Target, a bacterial multi-ubiquitin domain-containing protein: MAEQRPESKDGKFTYKVNGTQFDSKSEFLTAREILEMAAKASVIPGKPDEYYLQGDKRRYKDDDKIDLQEDNIFITIPNTPTPVASRNRV

Starting design, an 88-residue minibinder: SNAEEEMREMYGFLQDFRAILRRWMRELQQGSPAFMAALIANIPWLEAALEIIEKMMQRPGVSPQIMRMLREARRMIRELIRRARAAQ

Folding the sequences together gives this model.
């Protein structure tokens, strides 16, 4: 029984958060999972639960399931307007 | 419909997002060194936001009102990036 592993190139799904690229083995991730990866990569200065993800089709938060074949480019937006903890607050 | 829901989501996002961009445009007028440093640090975020805006503009069925909001957002993002890069 042949797997459908490389139906997409190399069987991986790429996405971007704030301009930084990430890879996933699954075509589905939750917003929490993506925000956790972004925090680990220092792409956001705060905690994952302080942000939501904005894609081109909708916003995502918490356990919202994201189909990376439909939405794979995101920016993070703070849930409440708070100063960025960095020296470069915008 | 699914398309109507997507337009409603887009409108809501653009209302919030334009408010953020308008605030940054006001800060840009002052041009303080601290703001400019923060703007430069956020070039990747701005470029990602621009990509999202441009994808939204390519979607079928975007109303004239939403298209105007998208064009305004795109104009502000482009100016913020231009000024940030010029200050580097």
């Amino acid at each position: 029984m042949a797997e459908q592993r490389p139906e997409s190139k190399d069987g991986k799904f790429t996405y971007k958060v704030n301009g930084t690229q990430f890879d996933s083995k699954s075509e589905f991730l939750t917003a929490r999972e993506i925000l956790e990866m972004a925090a680990k990569a220092s792409v956001i200065p705060g905690k994952p639960d302080e942000y939501y993800l904005q894609g081109d089709k909708r916003r995502y938060k918490d356990d919202d399931k994201i189909d990376l074949q439909e939405d794979n480019i995101f920016i993070t937006i703070p849930n409440t307007p708070t100063p960025v903890a960095s020296r470069n607050r915008v | 419909s699914n398309a109507e829901e997507e337009m409603r989501e887009m409108y809501g996002f653009l209302q919030d997002f334009r408010a953020i961009l308008r605030r940054w445009m006001r800060e840009l007028q002052q041009g303080s060194p601290a703001f400019m440093a923060a703007l430069i640090a956020n070039i990747p975020w701005l470029e990602a936001a621009l990509e999202i805006i441009e994808k939204m503009m390519q979607r079928p069925g975007v109303s004239p009102q939403i298209m105007r909001m998208l064009r305004e957002a795109r104009r502000m993002i482009r100016e913020l990036i231009r000024r940030a890069r010029a200050a580097q």

The site spans the target's strand residues Y52, Q54 and I73 to P78, with loop residues N18, G19 and G55 to R59. At the start, binder helix 2 lies across N18, D56 and I73 to T76, while helix 1 reaches Q54 and I77. All structures and binding effects described here are computed, not measured. Each variant is made from the current lead, initially the starting design, and compared with it.

Does F13Y + F35L hurt or help binding to the target?

Result: Neither, by prediction, so the lead stays. On helix 1, Y13 keeps the contact F13 makes with target Q54 but trades target I77 for R59, suggesting that either aromatic ring fits. Position 35, on helix 2, has no steady target contact in either form.

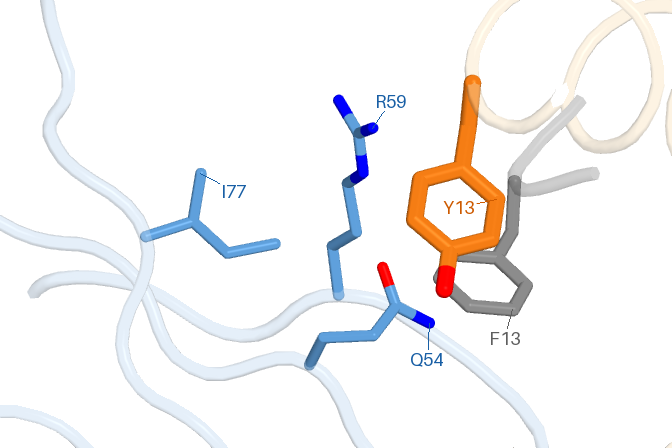
F13Y beside target Q54, R59 and I77, with the old side chain gray, the new one orange and target residues blue. Dashes in these pictures mark polar contacts in a single prediction; the description keeps to bonds found in a majority of the models.

Does A48L strengthen binding?

Result: No, predicted binding gets much weaker, and the mutation is dropped. On helix 2, A48 touches target N18, and leucine adds I73 and I75. However, binder E51 loses target I73, and binder I52 loses G55 and D56. The extra bulk may displace its neighbours.

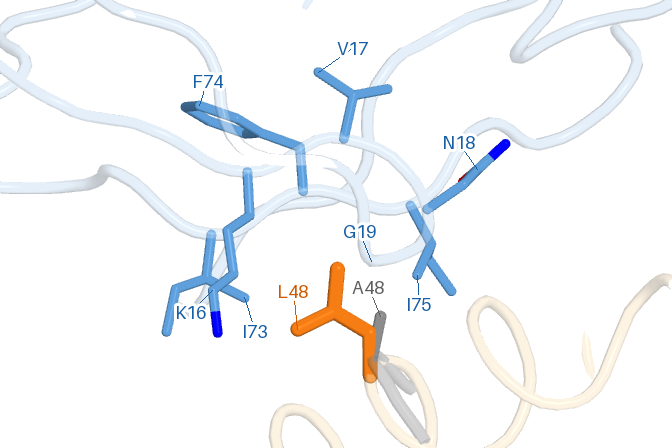
A48L near target N18, I73 and I75.

Would the E9I + I52Q variant bind better or worse than the current lead?

Result: Far worse, as modelled. In the lead, E9 on helix 1 only grazes target K57 and R59, while I52 on helix 2 nestles against G55, D56 and I73 to I75. The variant cannot be placed reliably. A polar amide may suit that largely hydrophobic patch poorly, though neither mutation is tested alone.

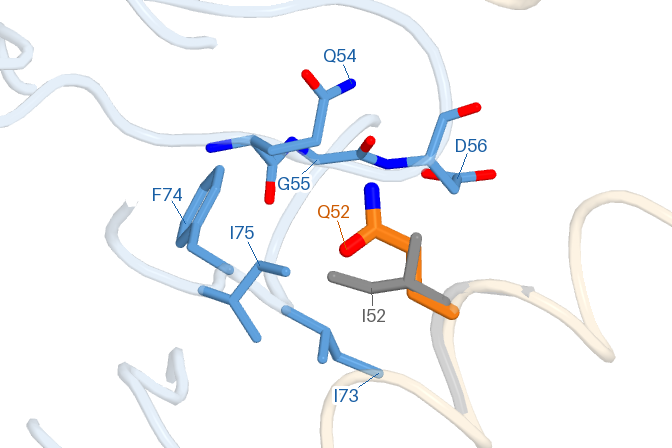
I52Q laid onto the lead's pose, near target G55, D56 and I73 to I75.

Does A49H + I52T help binding or hurt it?

Result: It is predicted to hurt greatly. Both original helix 2 residues touch target I75, and the variant has no dependable bound structure. The polar replacements plausibly make a poor cover for that isoleucine, but their effects cannot be separated.

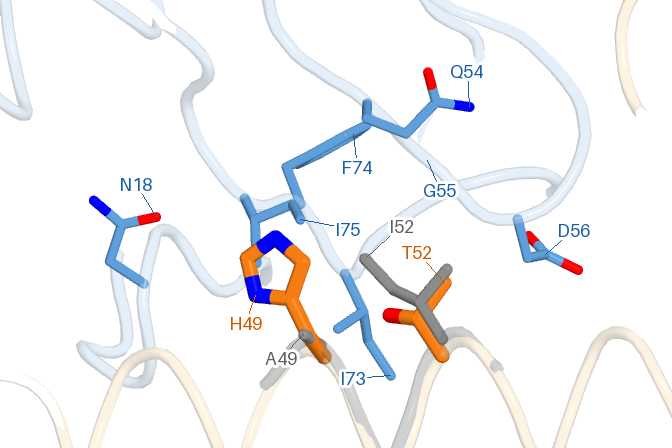
A49H + I52T laid onto the lead's pose, near target I73, F74 and I75.

Is binding stronger with I20F + W45N?

Result: No, it is expected to be far weaker. I20 on helix 1 has no steady contact here, whereas W45 on helix 2 rests on target N18 and I75 and hydrogen-bonds to the T76 backbone. Losing that ring is a plausible cause, but the double variant yields no trustworthy pose to check.

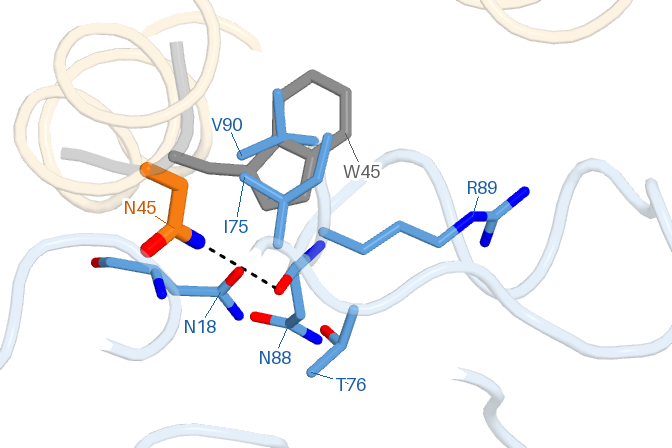
W45N beside target N18, I75 and T76.

Would M56W bind better or worse than the current lead?

Result: Much worse, by prediction. M56 on helix 2 leans on target D56, and tryptophan instead hydrogen-bonds to that residue's side chain and backbone. Meanwhile binder I52 loses target G55, D56 and F74. The large ring seems to cost more in nearby packing than its hydrogen bonds repay.

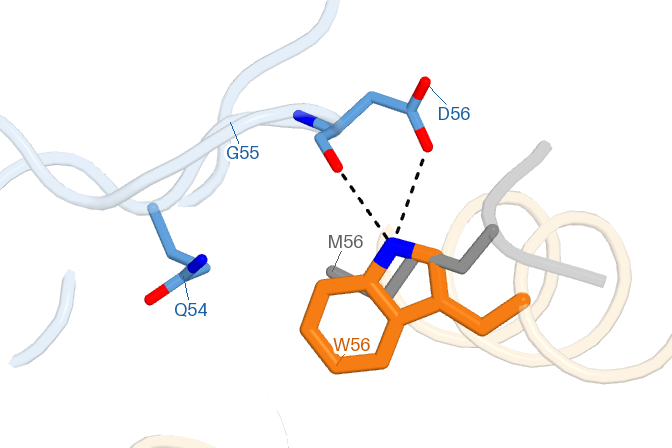
M56W beside target Q54, G55 and D56.

Does F13R + I52M hurt or help?

Result: It hurts predicted binding severely, and no reliable pose emerges. Arginine puts a charge where F13 covers target Q54 and I77, and flexible methionine replaces the branched I52 over I73 to I75. Either change, or their combination, could be responsible.

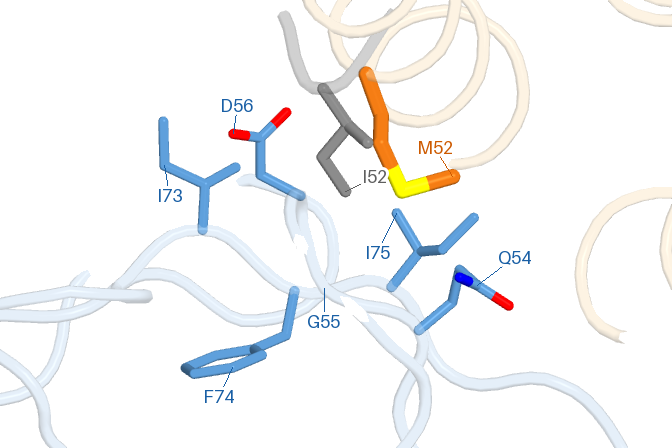
I52M near target G55, D56, I73 and I75.

Does I52A strengthen binding to the target?

Result: No, computed binding gets far weaker. Isoleucine spans target G55, D56 and I73 to I75, while alanine merely brushes I75, and binder E51 also loses I73. This single mutation suggests that position 52 needs enough hydrophobic volume to fill the space between loop and strand.

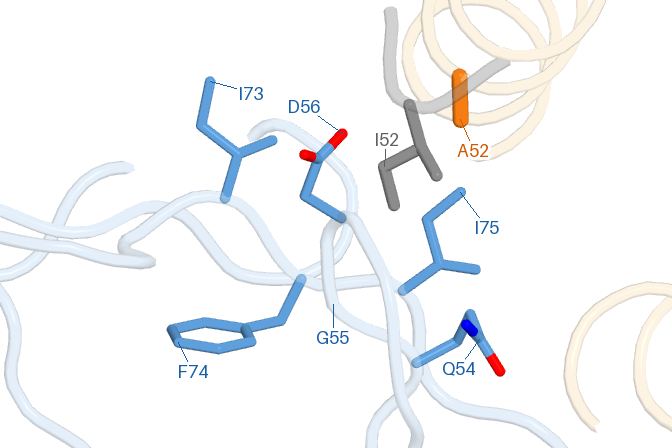
I52A near target G55, D56 and I73 to I75.

Would the A38H + I52M variant bind better or worse than the current lead?

Result: Neither; it is predicted to bind about the same and is not kept. M52 holds target G55, F74 and I75, exchanging D56 and I73 for Q54. On helix 2, A38 hardly reaches target N88, but H38 touches V84 and hydrogen-bonds to the R87 and N88 backbones. Methionine is thus tolerated in this pairing, although the histidine may be masking a cost.

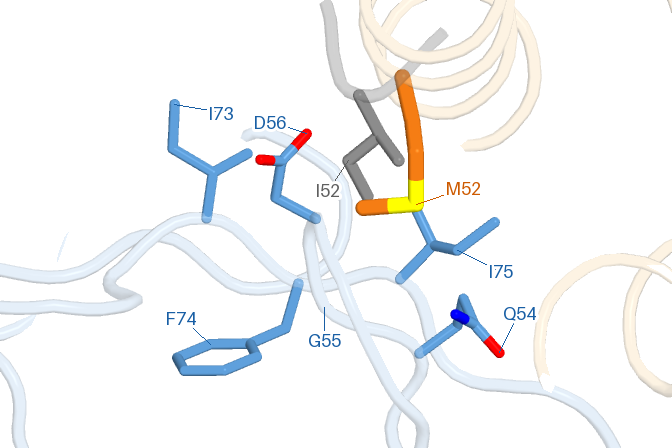
I52M beside target Q54, G55, F74 and I75.

Does K55D hurt or help binding?

Result: It hurts badly in the prediction. K55 on helix 2 lies against target D56, a positive side chain beside a negative one. Aspartate brings like charges together, and repulsion is the likely penalty. Binder I52 also loses target G55.

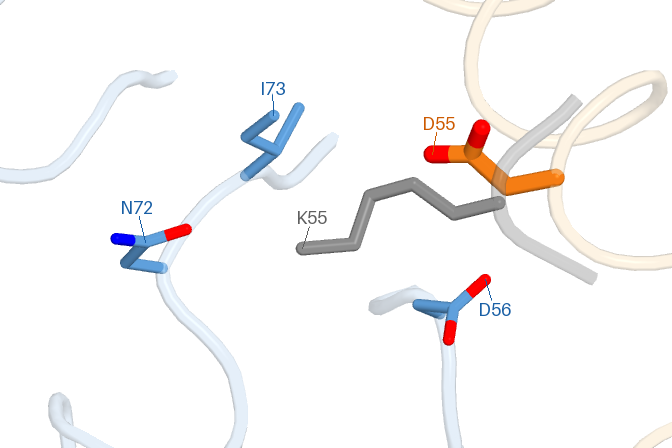
K55D near target D56, N72 and I73.

Does W24F + A49W make binding stronger?

Result: No, modelled binding is much weaker. W24 on helix 1 touches target V90, whereas F24 only skims V84. W49 still meets target I75, but binder W45 loses both I75 and its hydrogen bond to T76. Crowding at position 49 is plausible, though the change at 24 may contribute.

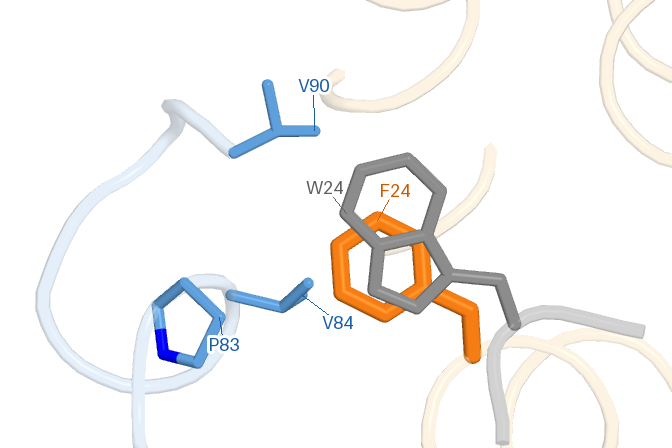
W24F near target P83, V84 and V90.

Would E6K + E51G bind better or worse than the current lead?

Result: Worse, as computed. E6 on helix 1 has only a glancing contact with target K57, and lysine has no steady one. On helix 2, glycine gives up the packing of E51 against target I73 and may also loosen the helix. The share of each mutation is unknown.

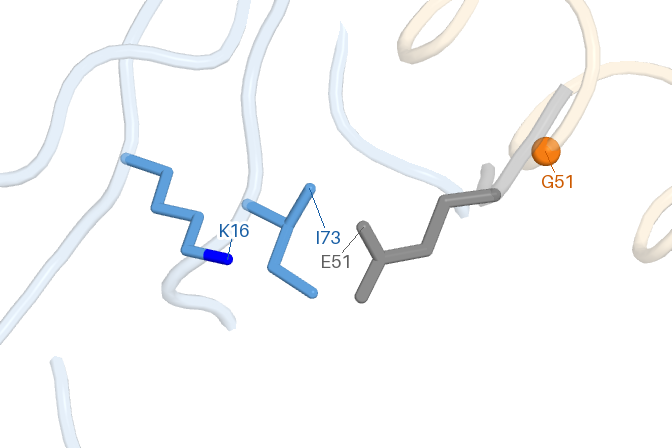
E51G beside target K16 and I73.

Does K55E help or hurt?

Result: It hurts predicted binding, though less than K55D does. Glutamate again sets a negative charge near target D56, but it still packs against that residue, which may soften the penalty. Binder I52 loses its own contact with D56.

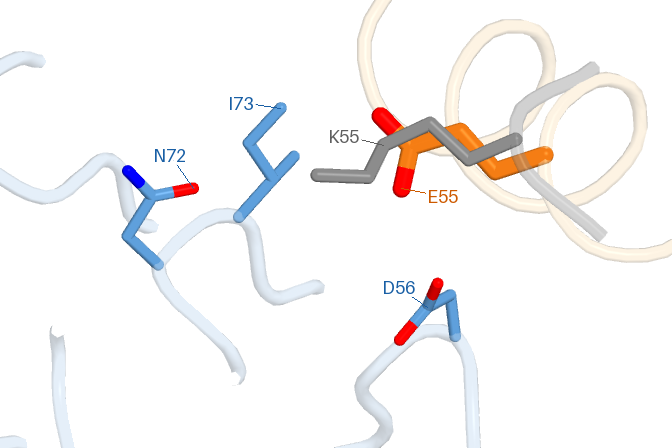
K55E near target D56, N72 and I73.

Does A49M + I52V strengthen binding?

Result: No, binding is predicted to be far weaker, and the starting design remains the lead. M49 touches target I75 just as alanine does, while V52 keeps only I75, giving up G55, D56, I73 and F74. Valine may be too short for this space, and methionine may add unwelcome bulk at 49.

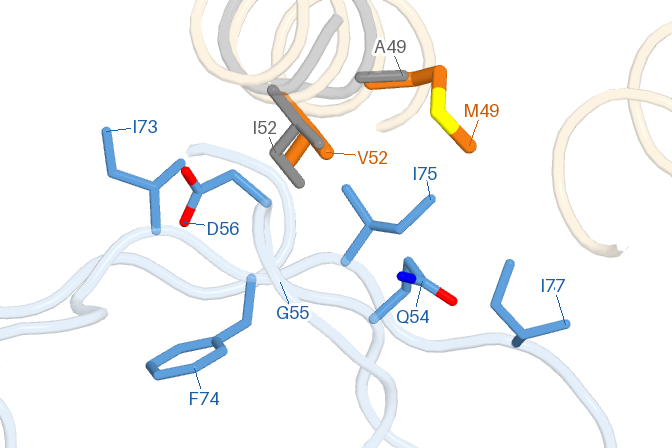
A49M + I52V near target G55, D56 and I73 to I75.

Would E9D + A38F bind better or worse than the current lead?

Result: Better, by prediction, and this variant becomes the current lead. D9 settles against target R59, which E9 only grazes. F38 lies along V84, R87, N88 and R89 in the target's C-terminal tail, where its larger surface plausibly helps. On helix 1, D16 gains a hydrogen bond to target Y52 and binder F17 reaches I75. Neither mutation can be credited alone.

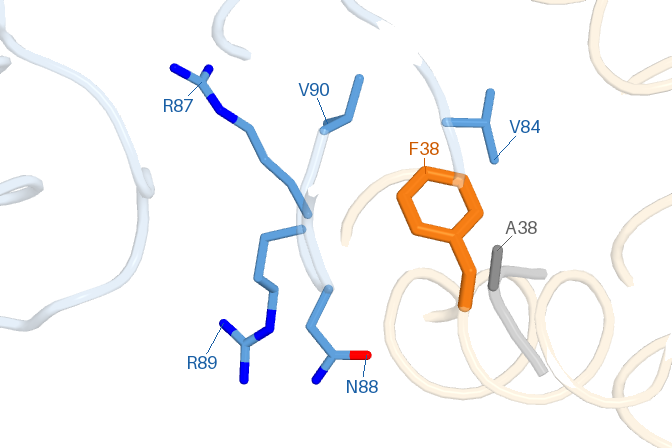
A38F beside target V84, R87, N88 and R89.

Does I20V hurt or help binding?

Result: Neither, as modelled, so it is not kept. In the current lead, I20 touches target I77, a contact the shorter valine gives up. Binder D16 and F17 lose target Y52 and I75 respectively, while binder I52 regains D56. The lost contacts may be minor, or offset by that gain.

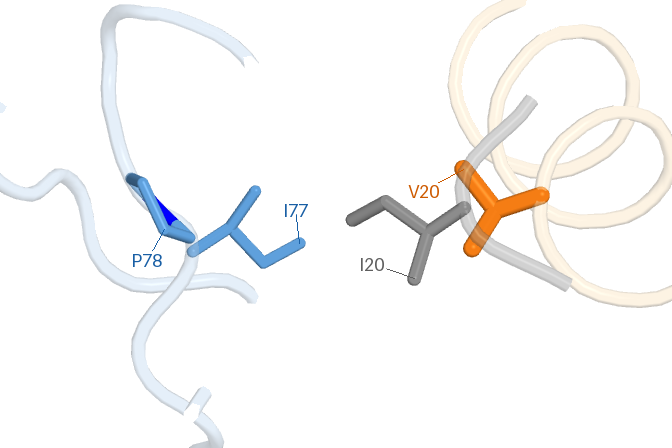
I20V near target I77 and P78.

Is binding stronger with E6Q + F38L?

Result: No, expected binding stays about the same, and the lead is unchanged. Q6 drops the faint contact with target K57, and L38 retains only N88 from the tail. That this costs so little suggests that broad aromatic coverage of the tail is not essential.

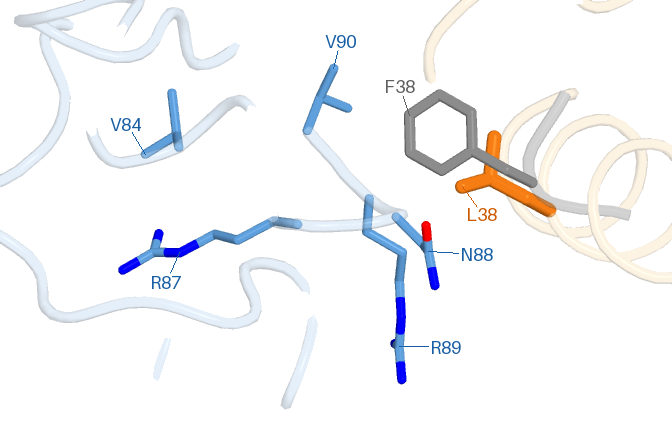
F38L beside target V84, R87, N88 and R89.

Would W45F bind better or worse than the current lead?

Result: Better, as computed, and it becomes the current lead. F45 stays on target N18 and I75, gives up V90 and the hydrogen bond to T76, and forms a backbone-to-backbone hydrogen bond with N18. Binder P44 now meets target G19 and binder I52 regains D56, while some tail contacts disappear. The smaller ring may let helix 2 sit closer to the N18 loop.

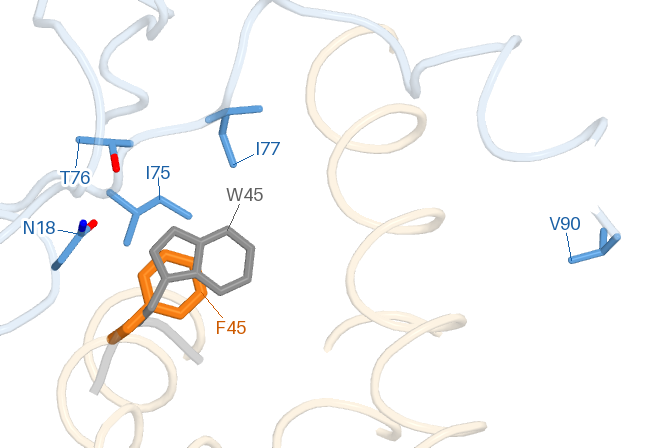
W45F beside target N18, I75 and T76.

Does E6I + A37R help or hurt?

Result: Neither, by prediction, and the mutations are not kept. E6 only brushes target K57, and neither I6 nor either residue at position 37, on helix 2, holds a steady target contact. Both positions probably lie too far from the core of the interface to matter much.

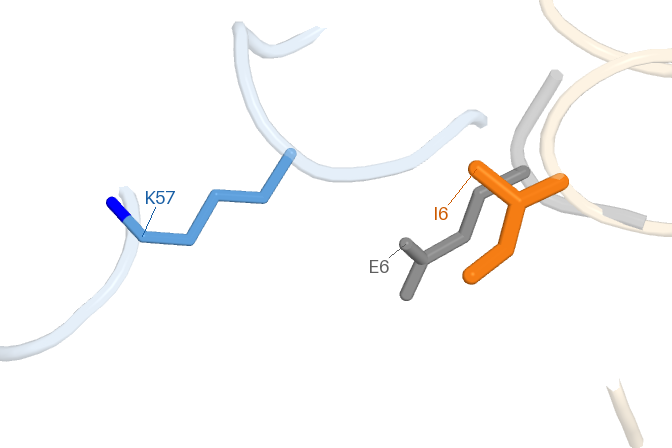
E6I near target K57.

The best design overall, predicted to bind better than the start, carries E9D + A38F + W45F: SNAEEEMRDMYGFLQDFRAILRRWMRELQQGSPAFMAFLIANIPFLEAALEIIEKMMQRPGVSPQIMRMLREARRMIRELIRRARAAQ

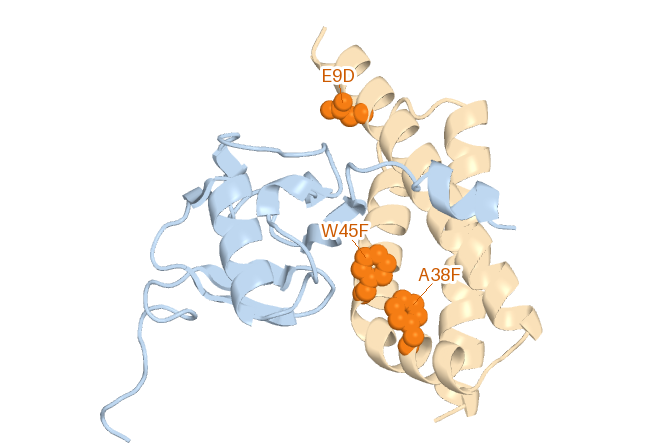
The final complex, with the target pale blue, the binder pale orange and the side chains that differ from the start as orange spheres.

The predictions favor a binder that covers the target's hydrophobic strand, I73 to I77, with closely fitted side chains. On helix 2, position 52 does best with a sizeable hydrophobic residue such as isoleucine: alanine is far worse, as are the paired variants with valine, threonine or glutamine, and methionine holds level in only one of two pairings. Position 45 favors phenylalanine over tryptophan against target N18 and I75. Positions 48 and 49 appear best left small, and E51 is worth keeping against target I73. Beside target D56, the predictions favor lysine over an acidic residue at 55, and methionine over tryptophan at 56.

On helix 1, an aromatic residue at 13 covers target Q54, with support from D16 at target Y52 and F17 at target I75. D9 and F38 are favored as a pair, though F38 is not among the final design's steady contacts. The changes to avoid are those that underfill position 52, crowd its neighbours, bring polar groups over target I75 or put negative charge next to target D56.